# Reading a minibinder's interface with NusB

Our starting design is a three-helix minibinder of 71 residues, which lays its first and third helices against the transcription antitermination protein NusB from Flexistipes.

Target sequence: MKTKRLLSREYAVQMMYHVSVGDASSDEALHFFWFSHGEDEKFVKDFAEDLFHKAYRNMSYNDELVRKYLKKGWSYDRLGEVEKAVFRVALAELFEGDAPVYAILDDYVSIASSYMDEKSASLVNGILDKIKSEFDIDRDRVQRD

Starting design: SIEEKIEKMLKNISNKAFEIDARPPEKVSKEEVEELKKEIKELRKLLKENGKKYKILIKRLKRLYEALKRY

Every structure and binding effect here is computed, and none is an experimental observation.

On helix 1, binder Ile6, Glu7 and Leu10 gather around target Phe35. Further along, binder Phe18 nestles among target Val13, Gln14, Tyr17, Val82 and Tyr115, and binder Asp21 hydrogen-bonds to target Tyr17. On helix 3, binder Leu57 and Arg60 rest on target Phe32, while binder Arg63 pairs with target Glu28.

Each trial mutates the working design, meaning the best binder predicted so far, and is compared with it.

## Trial 1: Lysine 52 to isoleucine

What does changing lysine 52 to isoleucine do in a binder loop?

Prediction: The result is essentially unchanged, so the mutation is not kept. Neither side chain makes lasting contact with NusB.

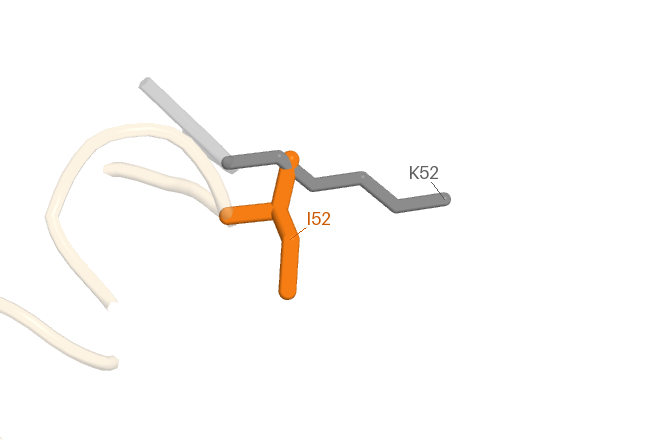
Lysine 52 to isoleucine, with no target residue near enough to draw; close-ups show old side chains in gray, new ones in orange and target residues in blue. In every panel, a dashed line is a polar contact in that particular model; the text follows the consensus of the predictions, so the two can differ.

## Trial 2: Alanine 17 to glutamine

How does helix 1 respond to changing alanine 17 to glutamine?

Prediction: The modelled interface improves, and the mutation is kept. Binder Ala17 makes a backbone hydrogen bond to target Tyr17, whereas the glutamine only grazes target Tyr17 and Val21. Binder Lys11 gains contact with target Ser36, but binder Ser14 loses its hydrogen bond to target His18. These exchanges do not clearly explain the gain.

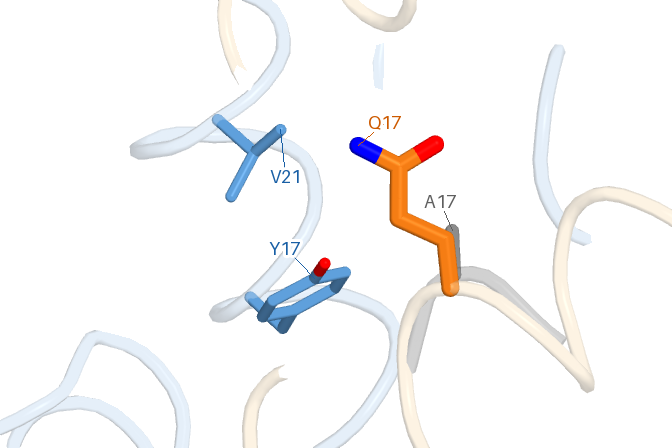
Alanine 17 to glutamine, beside target Tyr17 and Val21.

## Trial 3: Arginine 60 to threonine

What follows from shortening arginine 60 to threonine on helix 3?

Prediction: This variant is expected to be a stronger binder and becomes the working design. Both side chains touch target Phe32. Binder Ser14 regains its hydrogen bond, and binder Tyr54 and Ile56 now meet target Phe35 and His31, respectively. Perhaps removing a flexible, charged side chain lets its neighbours settle against this aromatic patch.

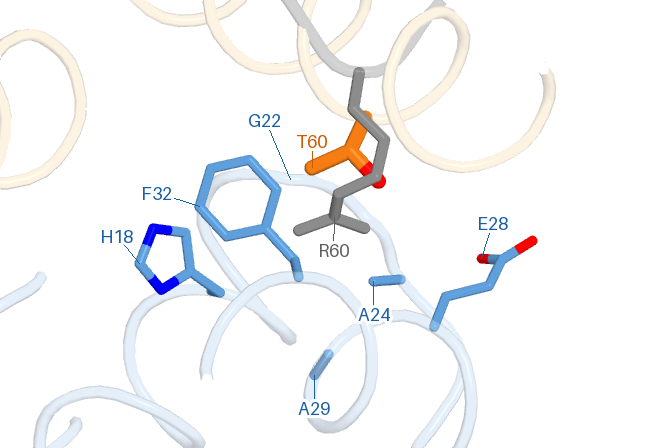
Arginine 60 to threonine, with target residues including His18, Glu28 and Phe32.

## Trial 4: Arginine 70 to glutamine

Does changing arginine 70 to glutamine matter at the end of helix 3?

Prediction: The two designs come out about level, and the arginine stays. It only brushes target Glu81, and glutamine has no stable contact, suggesting that these opposite charges contribute little.

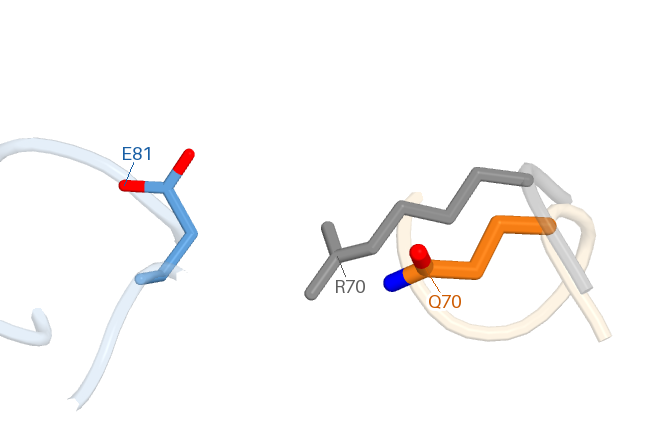
Arginine 70 to glutamine, near target Glu81.

## Trial 5: Glutamate 7 to arginine, tyrosine 54 to phenylalanine

What if we change glutamate 7 to arginine and tyrosine 54 to phenylalanine?

Prediction: The pair comes out ahead, and both are carried forward. On helix 1, binder Arg7 retains glutamate's contact with target Phe35, adds a hydrogen bond to that residue's backbone and reaches target Ser36. Binder Glu3 also joins target Phe35, which the binder's loop position 54 touches with either ring. Unlike glutamate, arginine can donate a hydrogen bond to a backbone carbonyl. That may help, but neither mutation is tested alone.

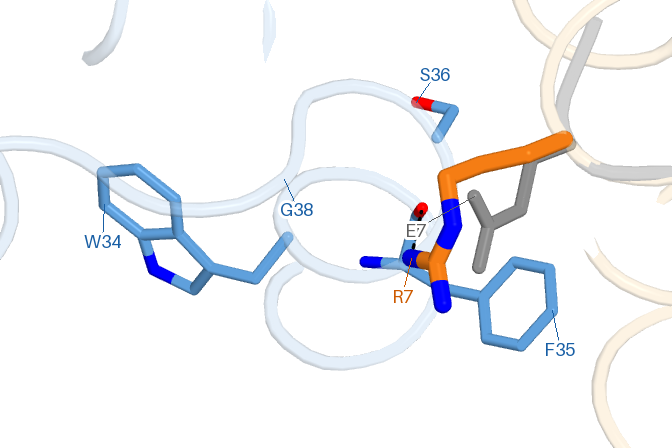
Glutamate 7 to arginine, with target Trp34, Phe35, Ser36 and Gly38.

## Trial 6: Lysine 52 to isoleucine

How does lysine 52 to isoleucine fare in the present working design?

Prediction: This time it comes out behind and is dropped. The loop position still has no persistent target partner with either residue, so contacts cannot explain the loss. A mutation's predicted effect can evidently differ between backgrounds.

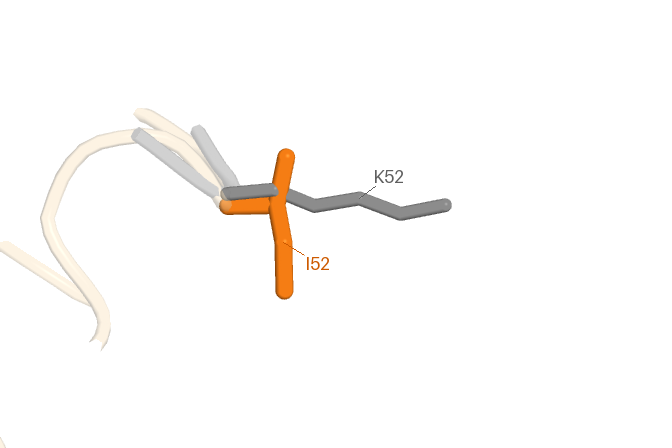
Lysine 52 to isoleucine, with no target residue within drawing distance.

## Trial 7: Arginine 7 to valine, phenylalanine 18 to methionine, lysine 59 to tyrosine, arginine 63 to histidine

What happens when these mutations alter both contacting helices at once?

Prediction: The modelled interface deteriorates sharply, and the set is rejected. The binder sits differently. Its position 7 leaves target Phe35, and its Met18 lies on target Glu28 and His31, away from the pocket that held phenylalanine. Binder Lys59 and Arg63 both form salt bridges to target Glu28; the tyrosine instead has no stable partner, and the histidine meets target Ser36 and His37. Losing several anchors together plausibly causes the move.

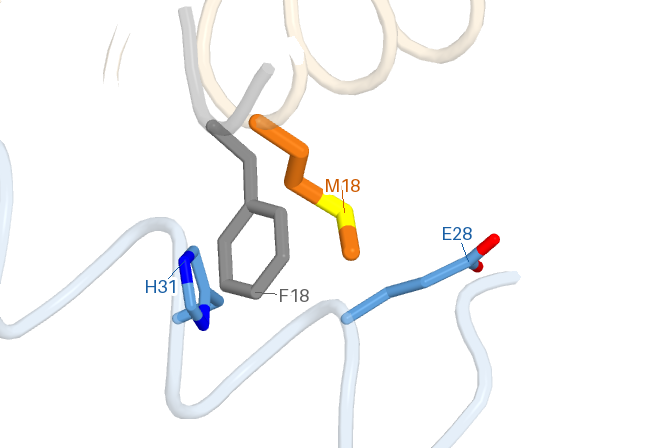
Phenylalanine 18 to methionine, with the old binder laid onto the new pose beside target Glu28 and His31.

## Trial 8: Lysine 11 to arginine, glutamine 17 to tyrosine

What do lysine 11 to arginine and glutamine 17 to tyrosine do to helix 1?

Prediction: A much weaker binder is expected, and neither mutation is kept. In the working design, binder Lys11 skims target Ser36 and binder Gln17 makes a backbone hydrogen bond to target Tyr17. The variant cannot be placed reliably, so crowding by the larger side chains is only a guess.

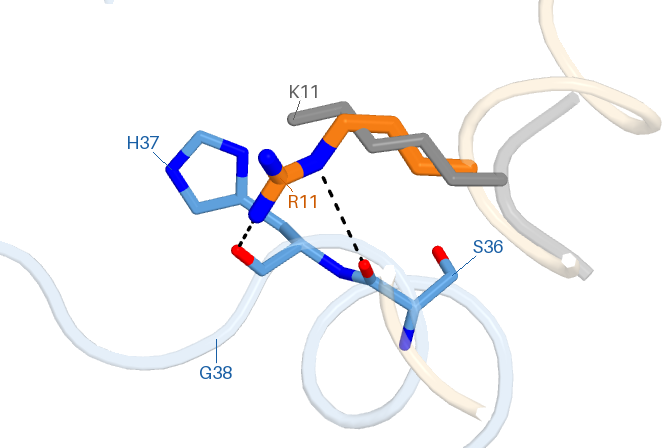
Lysine 11 to arginine, with target Ser36, His37 and Gly38.

## Trial 9: Arginine 44 to lysine, lysine 48 to glutamate, isoleucine 56 to arginine, threonine 60 to phenylalanine

Where do these mutations in helices 2 and 3 leave us?

Prediction: The variant comes out ahead, and all four enter the working design. Binder Phe60 keeps threonine's contact with target Phe32 and extends to target His18, Gly22 and Ala24. Binder Arg56 adds a salt bridge to target Glu28, where isoleucine only packs. Binder positions 44 and 48 remain off the interface.

Elsewhere, binder Glu19 meets target Tyr115 and binder Arg63 pairs with target Asp23, while losses include the hydrogen bond from binder Ser14. Fuller packing and matched charges probably outweigh those losses, though no single mutation can be credited.

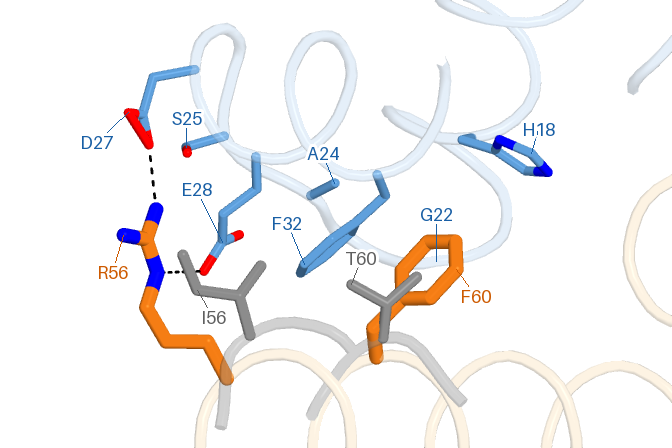
Threonine 60 to phenylalanine and isoleucine 56 to arginine, with target residues including His18, Gly22, Ala24, Glu28 and Phe32.

## Trial 10: Lysine 11 to arginine, glutamate 19 to aspartate, alanine 22 to glutamate, phenylalanine 60 to asparagine

How does the interface take this set of polar side chains?

Prediction: The design falls far behind and is discarded. No trustworthy binding arrangement emerges. Beforehand, binder Lys11 touches target Ser36, binder Glu19 touches target Tyr115, and binder Ala22 fits against target Val82 and Tyr115. Putting a charge in that alanine's largely nonpolar niche may be costly, as may removing the ring of binder Phe60.

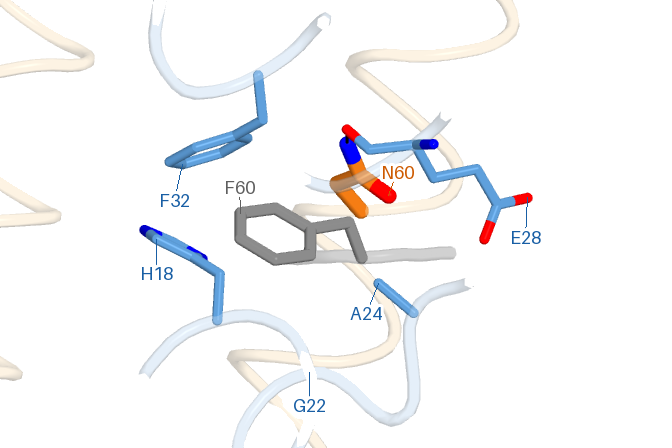
Phenylalanine 60 to asparagine, with target His18, Gly22, Ala24, Glu28 and Phe32.

## Trial 11: Aspartate 21 to tryptophan

What comes of changing aspartate 21 to tryptophan on helix 1?

Prediction: The variant is expected to be a far weaker binder, so aspartate stays. Tryptophan still lies against target Tyr17 and reaches target Glu81, but the hydrogen bond to the tyrosine disappears, as does binder Glu19's contact with target Tyr115. This lone mutation suggests that a compact hydrogen-bond acceptor suits the site much better than a bulky ring.

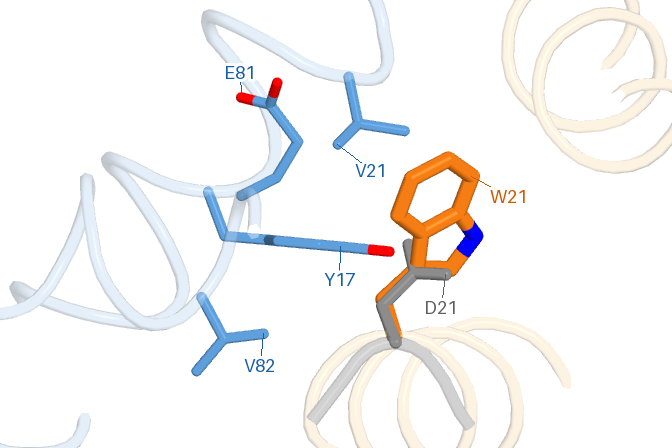
Aspartate 21 to tryptophan, among target Tyr17, Val21, Glu81 and Val82.

## Trial 12: Leucine 10 to methionine, proline 24 to glycine

What should we expect from leucine 10 to methionine together with proline 24 to glycine?

Prediction: The modelled interface deteriorates, and both are set aside. On helix 1, methionine keeps leucine's contact with target Ser36 but loses target Phe35. In the following loop, glycine gives up proline's contact with target Asp117. Lost packing or added flexibility at either site could be responsible.

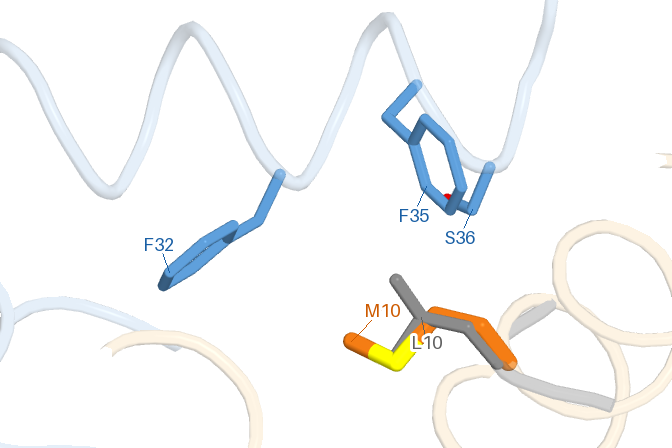
Leucine 10 to methionine, beside target Phe32, Phe35 and Ser36.

## Trial 13: Glutamate 35 to lysine, lysine 44 to arginine, arginine 56 to isoleucine, phenylalanine 60 to asparagine

Which way does this combination in helices 2 and 3 move the design?

Prediction: It comes out behind and is not adopted. Binder positions 35 and 44 stay out of regular contact. Binder Ile56 touches target Glu28 without arginine's salt bridge, and binder Asn60 retains target His18 and Phe32 but loses target Gly22 and Ala24. New packing elsewhere, on target His31 and Phe32, apparently fails to compensate.

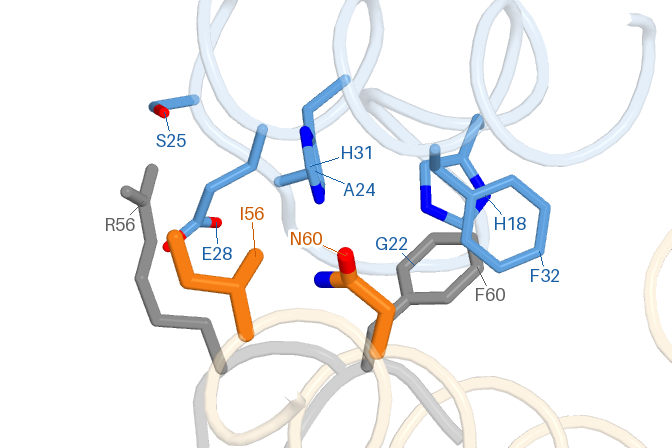
Phenylalanine 60 to asparagine and arginine 56 to isoleucine, with target residues including His18, Gly22, Ala24, Glu28 and Phe32.

## Trial 14: Glutamine 17 to threonine

How does changing glutamine 17 to threonine play out?

Prediction: We expect a weaker binder, and glutamine remains. Threonine preserves the backbone hydrogen bond to target Tyr17 and adds packing there, while binder Arg7, Lys11 and Ser14 also gain contacts. The contacts therefore do not explain the decline. One possibility is that threonine, branched close to the backbone, suits this stretch of helix less well.

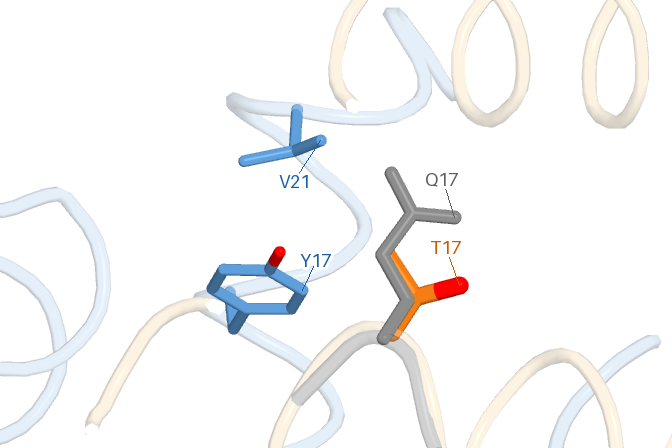
Glutamine 17 to threonine, beside target Tyr17 and Val21.

## Trial 15: Isoleucine 6 to aspartate, serine 14 to proline, phenylalanine 18 to histidine, phenylalanine 60 to methionine

What do these mutations along the binding face bring?

Prediction: The variant comes out far behind, with no dependable placement on NusB, and is rejected. Binder Ile6, Phe18 and Phe60 had supplied nonpolar packing around target Phe35, Tyr17 and Phe32, respectively, while binder Ser14 lightly touched target His18. Aspartate and histidine make that face more polar, and proline may distort helix 1, but their effects cannot be separated.

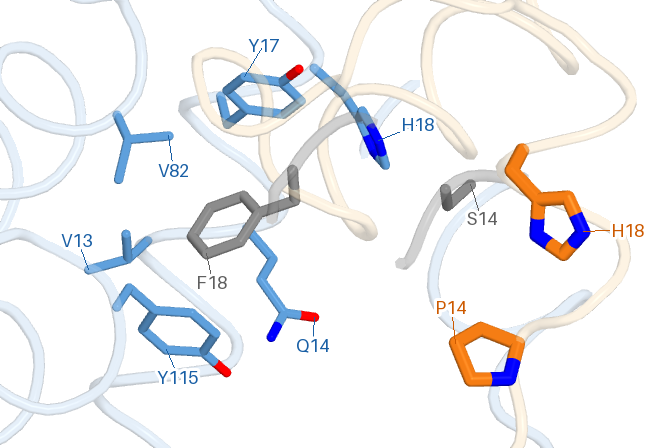
Phenylalanine 18 to histidine and serine 14 to proline, with the variant laid onto the earlier pose near target residues including Tyr17, His18, Val82 and Tyr115.

## Trial 16: Leucine 64 to phenylalanine

What does enlarging leucine 64 to phenylalanine do on helix 3?

Prediction: The modelled interface holds about even, so leucine stays. The ring keeps leucine's contact with target Val21 and adds target Tyr17, His18 and Gly22, while binder Ser14 recovers its hydrogen bond. Broader contact need not mean stronger predicted binding.

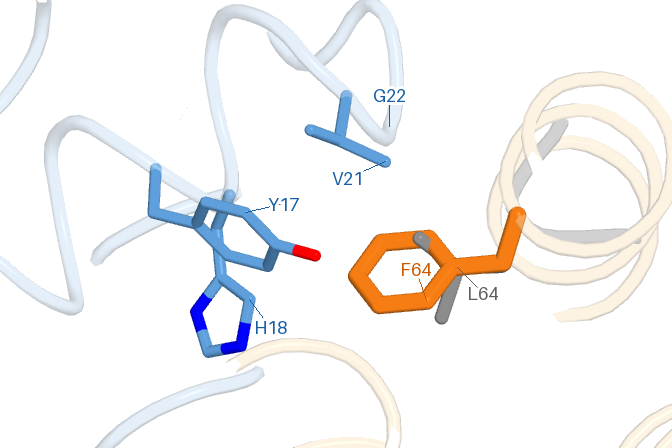
Leucine 64 to phenylalanine, with target Tyr17, His18, Val21 and Gly22.

## The resulting design

The best design overall is that of trial 9, predicted to be a much stronger binder than the start. Its new residues are Arg7, Gln17, Lys44, Glu48, Phe54, Arg56 and Phe60.

Final sequence: SIEEKIRKMLKNISNKQFEIDARPPEKVSKEEVEELKKEIKELKKLLEENGKKFKRLIKFLKRLYEALKRY

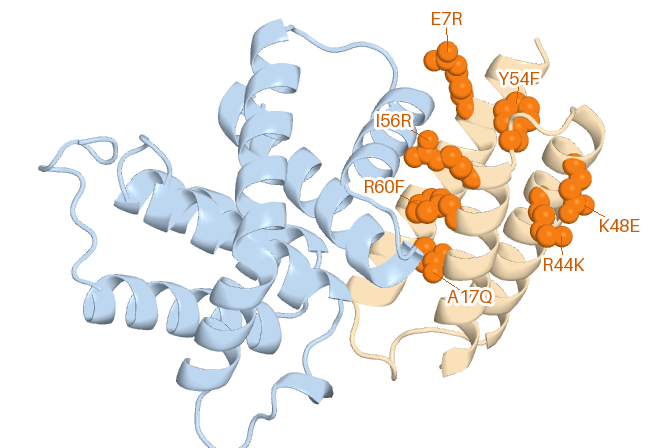
The whole final complex, with the target pale blue, the binder pale orange and side chains that differ from the start as orange spheres.

## What does NusB want from a binder?

On helix 1, the predictions favor nonpolar side chains at binder positions 6 and 10 around target Phe35, with arginine at 7 bonding to its backbone. They favor binder Phe18 in the pocket lined by target Tyr17, Val82 and Tyr115, with small binder Ala22 alongside. Single mutations support glutamine at binder position 17 and, most strongly, aspartate at 21 as a partner for target Tyr17.

On helix 3, they favor an aromatic ring at binder position 60, spanning target His18 to Phe32, and arginines at binder positions 56 and 63 facing target Glu28 and Asp23. That evidence comes from grouped mutations.

The predictions argue against a bulky ring at binder position 21. Less certainly, they discourage polar replacements for the nonpolar anchors, proline within helix 1 and glycine in place of binder Pro24.